Student: Here is the target, an acyl carrier protein from Rhodobacterales, perhaps only one domain of it: MSSIATITTSIAKVRSDLDPEWLEPDTRMRADLGLTSIDLLNVLALVTQSIGKKIMYEPLLLPEGKPRAELTIGELAAFVDDNLDAAEPDVVAM
And here is the nanobody that serves as the first template: DVQLQESGGGLVQAGGSLRLSCAASGSLSIFKAWGWWRQAPGKEREFVARITDKGETYLADSVKGRFTISIDSAENTLALQMNRLKPEDTAVYYCFAFRRRMYWGQGTQVTVSS

Predicted complex (target, then binder):
Amino acid sequence: MSSIATITTSIAKVRSDLDPEWLEPDTRMRADLGLTSIDLLNVLALVTQSIGKKIMYEPLLLPEGKPRAELTIGELAAFVDDNLDAAEPDVVAM
Amino acid sequence: DVQLQESGGGLVQAGGSLRLSCAASGSLSIFKAWGWWRQAPGKEREFVARITDKGETYLADSVKGRFTISIDSAENTLALQMNRLKPEDTAVYYCFAFRRRMYWGQGTQVTVSS
Repeated sequence: MSSIATITTSIAKVRSDLDPEWLEPDTRMRADLGLTSIDLLNVLALVTQSIGKKIMYEPLLLPEGKPRAELTIGELAAFVDDNLDAAEPDVVAM
Repeated sequence: DVQLQESGGGLVQAGGSLRLSCAASGSLSIFKAWGWWRQAPGKEREFVARITDKGETYLADSVKGRFTISIDSAENTLALQMNRLKPEDTAVYYCFAFRRRMYWGQGTQVTVSS
């Protein structure tokens, strides 16, 4: 399953009013879908669970230590893809 | 630029019925889906029901069997029929429409007295 498909499926699990087929890479999570900060954290948790690898989302959510105002599905997918190559057993799971 | 406005809210006794309507300033036919959310005081917004441009419906478990969603393209209105109302249904009800983004209505108060 692609990162885009994983993300859109996870969004629909948090937001049952949305169908994954309606969601596109340029869809803005706050401005287009009205996702709250709590919704986003729940989406990220579901993506992590589906992938089975721990991803450190801080660089995405706090670029240079500052909260970003907006996030597209495509930006999240690209971040996830970049982090799939990292050898990342959970420190606890090692 | 579509504006949505709910009507039909009010005070009703438990076990009673209400029908909410949502009027649009433009054609509702351009959207992929339409529906209703609600928000009770001090609670997060809660999904209630949606209907798609293919006529497929989905209702939250808490309202299945009691609420019915419909769209009347001839009158350009979205409706929510609410039967066997409970005090837990008390909330501000918002209609929405989706095409690439969400459009929200202003909200209408529904109060169900025990």

Student: Where does the nanobody sit?

Tutor: On a patch built from two kinds of surface. Helices supply the target's E21, W22, D32 and L33, while loops supply R15, S16, D17, L18, D19, L23 and T27. So there is a greasy center, W22 with L18 and L33, ringed by acidic residues. Both chains are numbered sequentially from their first residue. Every structure and every effect on binding we discuss is a computer prediction, not a laboratory measurement.

Student: Which binder residues touch that patch at the start?

Tutor: In CDR3, F98 lies against the target's L18, W22 and L33, M102 contacts L33 and makes a backbone-to-backbone hydrogen bond with D32, R101 rests on D32, F96 meets D17, and R100 forms salt bridges with E24 and D26. A33 in CDR1 and R50 and T52 in CDR2 contact W22, and Y58 in CDR2 touches S16. From the framework, W37 reaches R15 and D17, and F47 reaches D17.

Student: Take R100 in CDR3 first. What does R100N do?

Tutor: The R100N variant underperforms the template in silico. The arginine pairs with the target's E24 and D26, and asparagine carries no charge, so losing that attraction is a likely reason. The variant's own pose is too uncertain to read new contacts from. The template stays as it is.

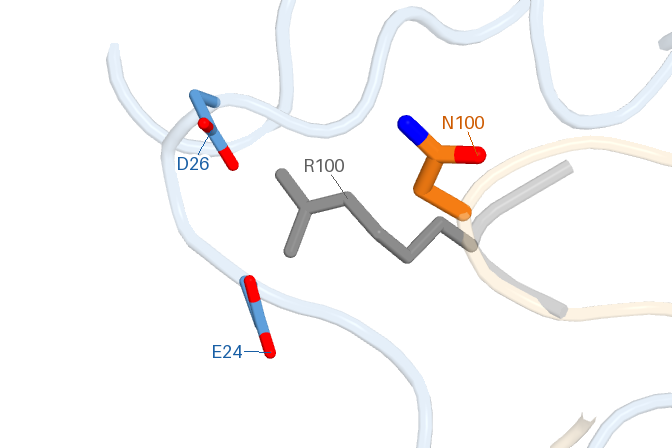
R100N in close-up, with the old side chain in gray, the new one in orange, and the target's E24 and D26 in blue. Each close-up shows one of several predicted models, with close polar atoms joined by dashes; only those that persist from model to model count as bonds in the text.

Student: What if R100 becomes a greasy residue instead, and CDR2 changes too: T52E with R100M?

Tutor: That pair also underperforms the template in silico. T52 sits against the target's W22, and R100 holds the salt bridges with E24 and D26. Methionine is uncharged, and glutamate adds a negative charge to a site already rich in them, so both mutations plausibly hurt. The variant doesn't separate them, and its pose can't be trusted in detail. It is set aside.

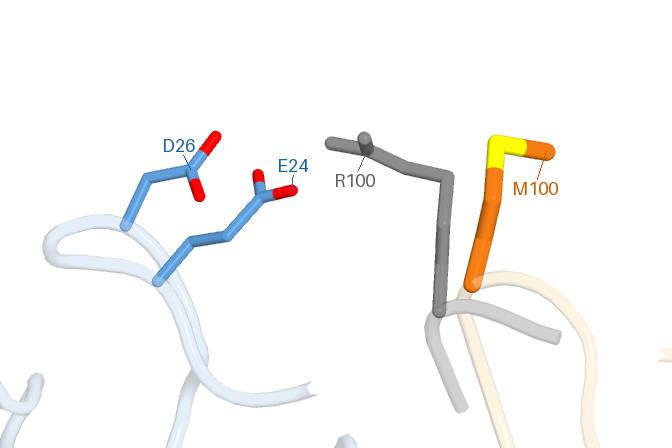
R100M, from the variant T52E plus R100M, laid onto the earlier design's pose beside the target's E24 and D26.

Student: Now the center of CDR3. How does F98L behave?

Tutor: F98L underperforms in silico. F98 covers the target's L18, W22 and L33. Leucine is still hydrophobic but has no aromatic ring, and that loss may matter beside a tryptophan. No reliable pose shows where the leucine goes. The template is unchanged.

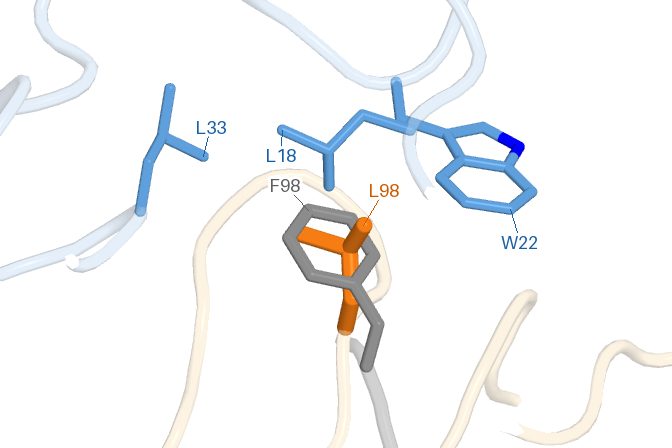
F98L in close-up with the target's L18, W22 and L33.

Student: At the edge of CDR2, Y58 touches the target's S16. What about Y58E?

Tutor: Y58E outperforms the template in silico, so it becomes the new template. The contacts don't explain why. E58 has no steady contact with the target, R50 no longer lies on W22, and R100 loses its salt bridge with D26. On paper the interface shrinks, yet the predicted ranking improves.

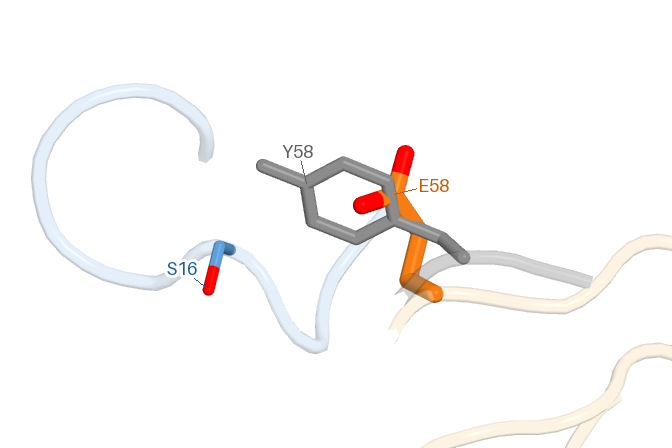
Y58E in close-up with the target's S16.

Student: On this new template, what happens with two CDR3 mutations together, F98R and R101K?

Tutor: The double variant underperforms by a wide margin in silico. F98 still covers L18, W22 and L33, and R101 rests on D32. Putting a charged arginine where a greasy ring meets greasy residues is a plausible problem, whereas R101K keeps the positive charge. Even so, the pair can't assign blame, and the model offers no dependable pose. The template stands.

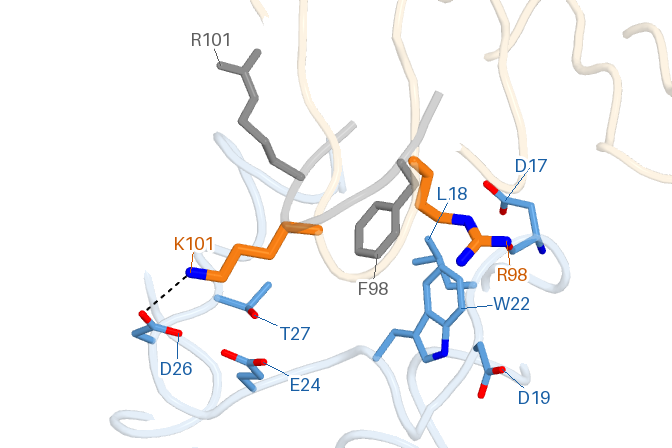
F98R and R101K in close-up with the target's D17, L18, D19, W22, E24, D26 and T27.

Student: And A33M in CDR1 combined with F98L?

Tutor: This variant falls far short of the template in silico. A33 is a small residue against W22, and F98 is the ring over L18, W22 and L33. Methionine adds bulk at 33 while leucine removes the ring at 98; either could disturb the fit around W22. The new arrangement is not predicted with confidence, and the template is kept.

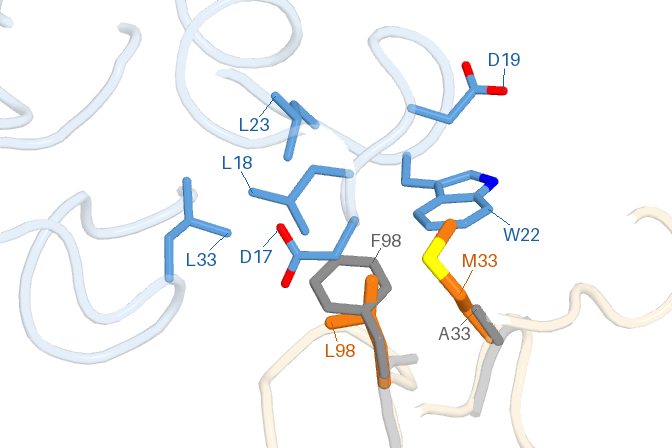
A33M and F98L laid onto the earlier design's pose, with the target's D17, L18, D19, W22, L23 and L33.

Student: Could F98L alone behave differently now that position 58 is glutamate?

Tutor: F98L alone underperforms heavily in silico, a larger deficit than the same mutation shows on the starting design. F98 has the same three partners here, L18, W22 and L33, so the missing aromatic ring remains the simplest inference. Since this mutation does so badly by itself, the previous pair says little about A33M. Again the pose is unclear and the template doesn't change.

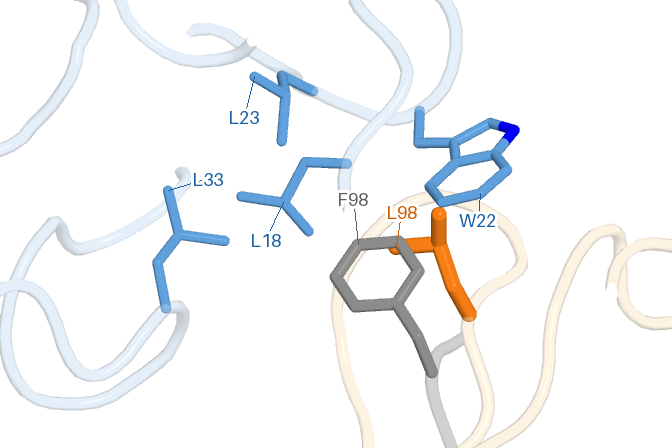
F98L in close-up with the target's L18, W22, L23 and L33.

Student: Next, a broader variant: A33L, R50K, T52D and M102V. How does it rank?

Tutor: It underperforms the template by a large margin in silico. In this template, A33 and T52 contact W22, the side chain of R50 hydrogen-bonds to the backbone of S16 and lies against D17, and M102 touches L33 while its backbone bonds with D32. T52D puts a negative charge close to an already acidic surface, which may contribute, but four simultaneous mutations can't be untangled. No trustworthy pose emerges, and the variant is dropped.

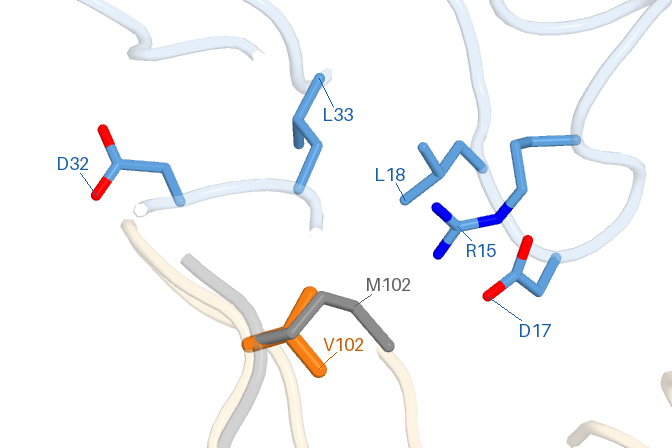
M102V, from the four-mutation variant, laid onto the earlier design's pose with the target's R15, D17, L18, D32 and L33.

Student: What about gentler swaps, I30V in CDR1 with M102L in CDR3?

Tutor: Gentle or not, the pair underperforms greatly in silico. I30 has no steady contact with the target, while M102 meets L33 and its backbone bonds with D32. That makes M102L the likelier culprit, perhaps because leucine is shorter than methionine, but the two are not tested apart. The variant's contacts can't be read reliably, so the template remains.

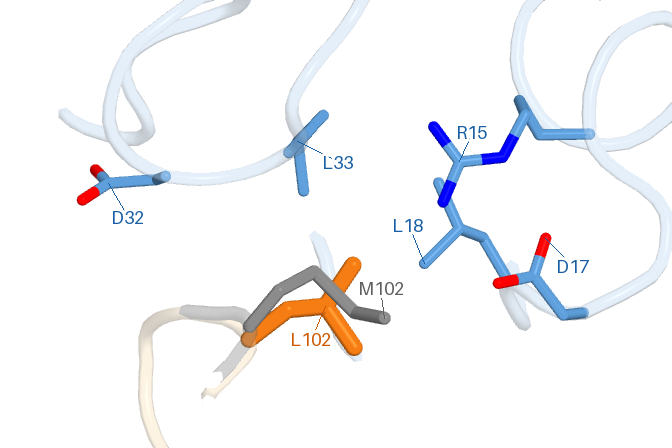
M102L in close-up with the target's R15, D17, L18, D32 and L33.

Student: R101 rests on the target's D32. Does an aromatic residue work there, as in R101Y?

Tutor: R101Y is far behind the template in silico. Here the mutation stands alone, so the result belongs to position 101. Arginine is positive and D32 is negative; tyrosine gives up that charge, which is a reasonable explanation. Its own placement isn't settled in the model. The template is retained.

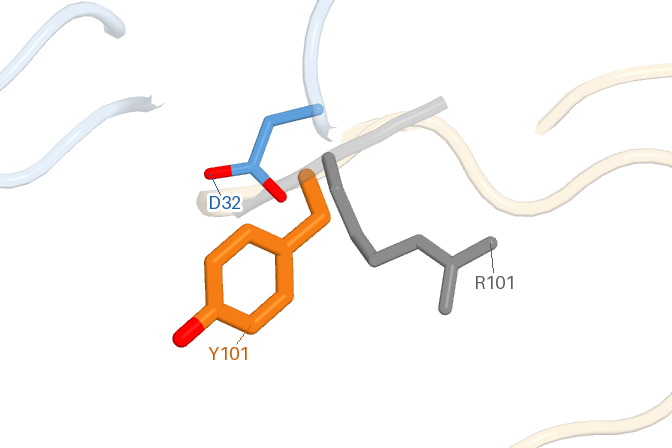
R101Y in close-up with the target's D32.

Student: Then a very small change in CDR2, T52S?

Tutor: T52S underperforms the template in silico. T52 contacts W22, and serine differs from threonine by one missing methyl group. Less greasy surface against the tryptophan is a fair inference, although the pose is too vague to confirm it. The threonine stays.

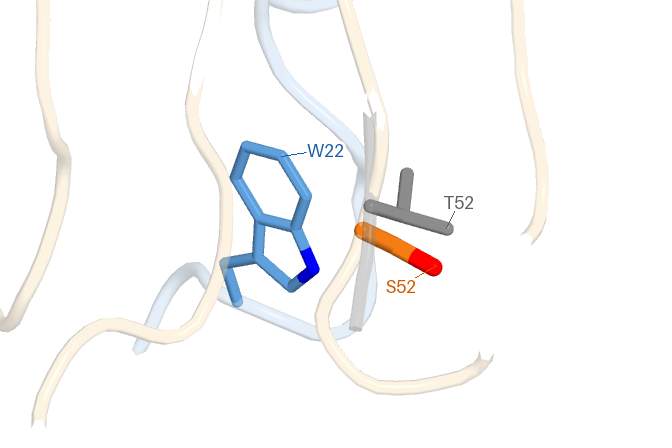
T52S in close-up with the target's W22.

Student: And T52I, F96G, F98R and R101K all at once?

Tutor: The combination underperforms by a wide margin in silico. It alters T52 on W22, F96 on D17, F98 on L18, W22 and L33, and R101 on D32. Two phenylalanines disappear, and one gives way to a charge in the greasy center, so a weaker predicted interface is unsurprising. The individual shares are unknown, T52I's included, and no clear pose helps. The template holds.

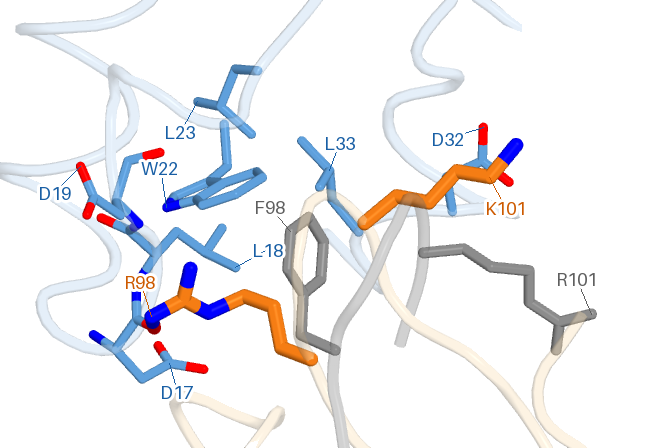
F98R and R101K, from the four-mutation variant, with the target's D17, L18, D19, W22, L23, D32 and L33.

Student: Try a smaller residue in CDR1 together with a lysine in CDR3: A33G and R101K.

Tutor: This pair outperforms the template by a large margin in silico and becomes the new template. G33 only grazes W22, where A33 made fuller contact, and K101 still rests on D32, keeping its positive charge. Elsewhere, K54 gains a salt bridge with the target's E21 and F47 gains contact with S16, though E56 now sits near D19, a like charge. The new salt bridge may help. How much each mutation contributes is not known.

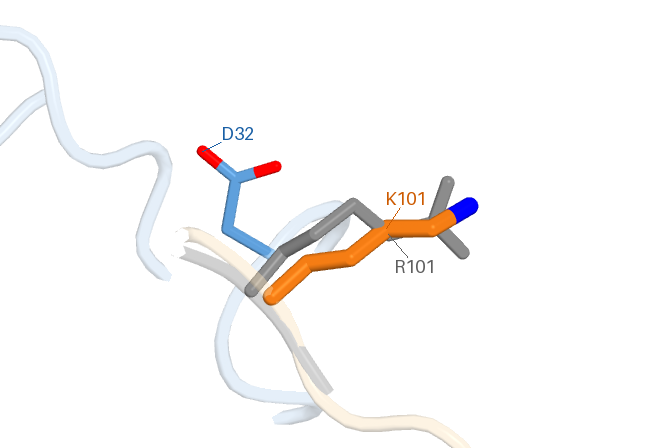
R101K, from the variant A33G plus R101K, in close-up with the target's D32.

Student: From there, what do K32H and T57I, with F96S and R100K in CDR3, do?

Tutor: The four together outperform the template in silico and are carried forward. H32 in CDR1 keeps the contact K32 had with W22. Position 57 in CDR2 has no steady contact before or after. S96 loses F96's contact with D17, and K100 touches T27 and D32 only lightly, where R100 just brushed D32. W37 also loses a hydrogen bond to D17, and F47 its contact with S16. The contacts, mostly losses, don't account for the gain, and no single mutation can claim it.

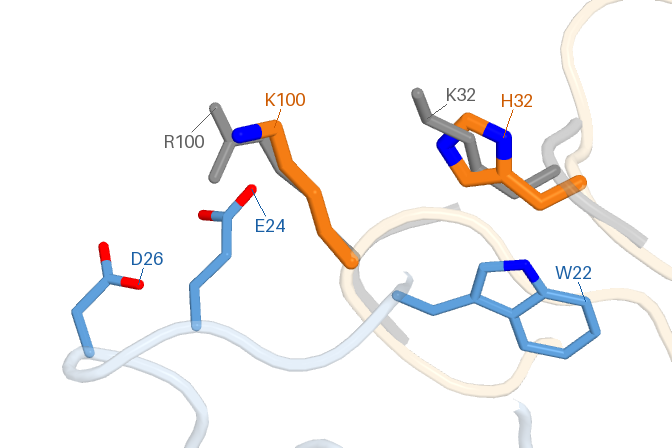
K32H and R100K, from the four-mutation variant, with the target's W22, E24 and D26.

Student: With glycine at 33, does G33T plus T52R work?

Tutor: The pair underperforms by a wide margin in silico. G33 barely meets W22, and T52 contacts it properly. Threonine brings back bulk at 33, and arginine puts a long, charged chain where a small residue met the tryptophan. Either might upset the fit, but they are only tested together, and the resulting pose is not dependable. Glycine and threonine remain in the template.

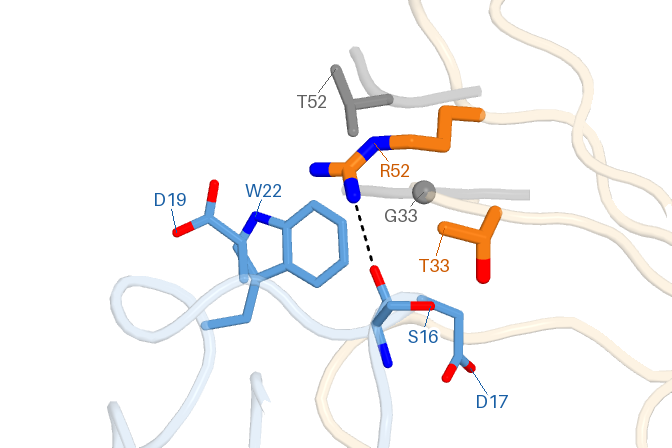
G33T and T52R in close-up with the target's S16, D17, D19 and W22.

Student: What about S29L, I30V, G33A and E58T?

Tutor: That variant ranks far below the template in silico. This time the contacts are readable. Residues 29 and 30 have no steady contact before or after. A33 presses on W22 more fully than G33, while T58 loses E58's faint touch on S16. The salt bridge between K54 and the target's E21 disappears, a plausible cost, and so does the like-charge approach of E56 to D19. More contact at W22 evidently doesn't guarantee a better prediction. The template is kept, with the four effects unresolved.

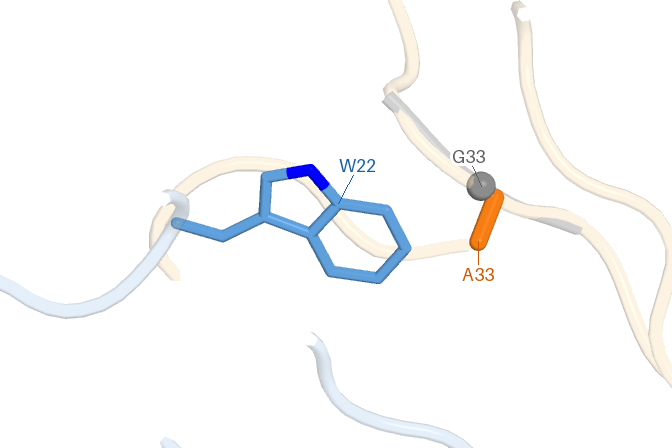
G33A, from the four-mutation variant, in close-up with the target's W22.

Student: And H32K, K100R, K101R and M102F? Three of those restore starting residues.

Tutor: They do, yet the variant underperforms greatly in silico. K32 still contacts W22, R101 still rests on D32, and R100 regains salt bridges with E24 and D26. R50's side chain bonds to the backbone of D17, and E58 contacts S16. Against that, F102 touches L18 and L33 but loses the backbone bond between position 102 and D32, and F98 loses L18. The lost backbone bond may weigh on the result, though four mutations share it. The template doesn't move.

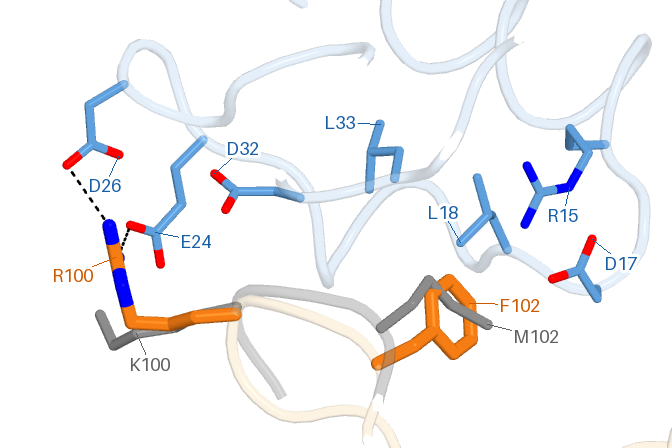
K100R and M102F, from the four-mutation variant, with the target's R15, D17, L18, E24, D26, D32 and L33.

Student: Tyrosine keeps an aromatic ring. How does F98Y fare alongside G33P?

Tutor: The pair is a heavy underperformer in silico. F98 covers L18, W22 and L33, and G33 grazes W22. Tyrosine adds a polar hydroxyl in a greasy spot, and proline is much more rigid than glycine; both are possible causes, neither isolated. With no settled pose to inspect, the template stays put.

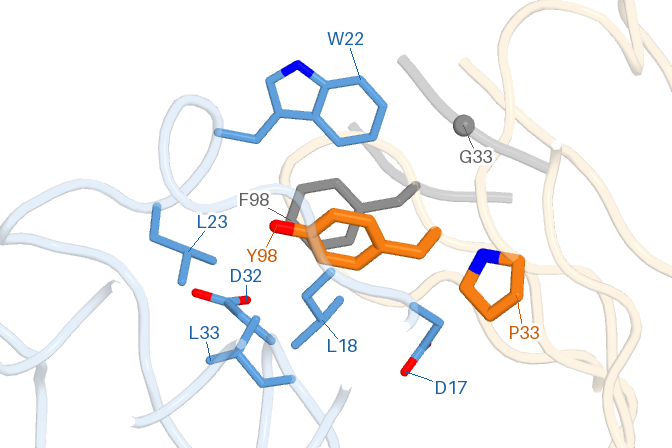
G33P and F98Y in close-up with the target's D17, L18, W22, L23, D32 and L33.

Student: And F98Y with M102K?

Tutor: This one also underperforms the template by a large margin in silico. F98 has its three greasy partners, and M102 pairs contact with L33 and a backbone bond to D32. Lysine places a charge against L33, and tyrosine again adds polarity, so the greasy center may suffer twice. The pair leaves their shares open, the pose is unreliable, and the template is unchanged.

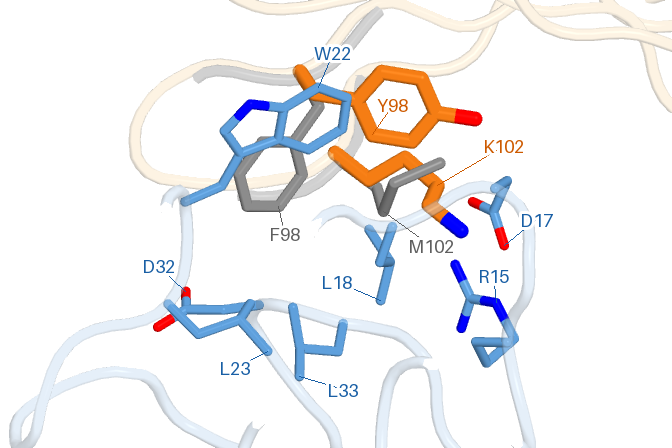
F98Y and M102K laid onto the earlier design's pose, with the target's R15, D17, L18, W22, L23, D32 and L33.

Student: So which design ranks highest overall?

Tutor: The template set by K32H, T57I, F96S and R100K, which also carries Y58E, A33G and R101K. It outperforms the starting design by a large margin in silico, and its interface is predicted with confidence. Its sequence is: DVQLQESGGGLVQAGGSLRLSCAASGSLSIFHGWGWWRQAPGKEREFVARITDKGEIELADSVKGRFTISIDSAENTLALQMNRLKPEDTAVYYCSAFRKKMYWGQGTQVTVSS

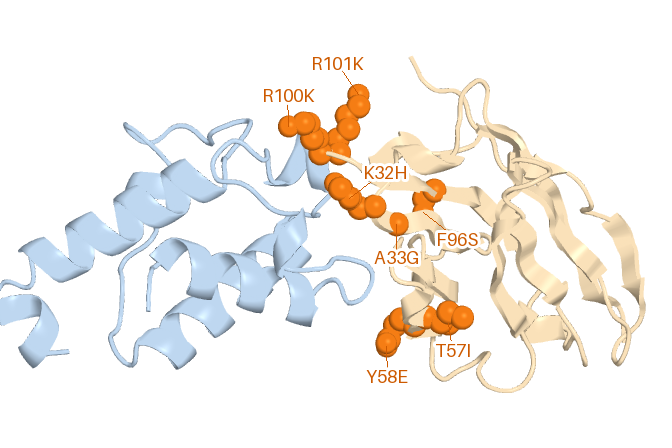
The whole final complex, with the target in pale blue, the binder in pale orange, and the side chains that differ from the start as orange spheres.

Student: What does this target want from a binder?

Tutor: The predictions favor a greasy, aromatic center. Phenylalanine at 98, over the target's L18, W22 and L33, has the clearest support: leucine alone does worse on two templates, and arginine and tyrosine appear only in variants that do far worse. Methionine at 102 looks similarly valuable for L33 and the backbone bond to D32, but valine, leucine, phenylalanine and lysine there are all tested with companions.

Student: And around W22?

Tutor: Keep threonine at 52, since even serine alone ranks worse. At 33, small looks best: glycine arrives in a much better pair, while every larger replacement sits in a far worse group, so the preference is likely but not isolated. At 32, both lysine and histidine contact W22, and histidine belongs to the top design.

Student: Where does charge belong?

Tutor: At the acidic rim. A positive residue at 101 suits D32: tyrosine alone does far worse, and lysine is in the top design. Lysine at 54 can pair with E21. At 100, losing arginine's charge hurts the starting design, but later lysine is accepted without the salt bridges, and restoring them doesn't rescue a poor group. Glutamate at 58 is favored on its own evidence, for reasons the contacts leave open.

Student: What should a designer avoid?

Tutor: Charge or extra polarity in the greasy center, bulk at 33, and loss of positive charge at 101. Be wary, too, of adding acids near this acidic surface; E56 beside D19 is a like-charge approach that remains in the top design, and no variant tests changing it. Finally, don't just count contacts: some predicted gains come with fewer of them, and some large losses with more.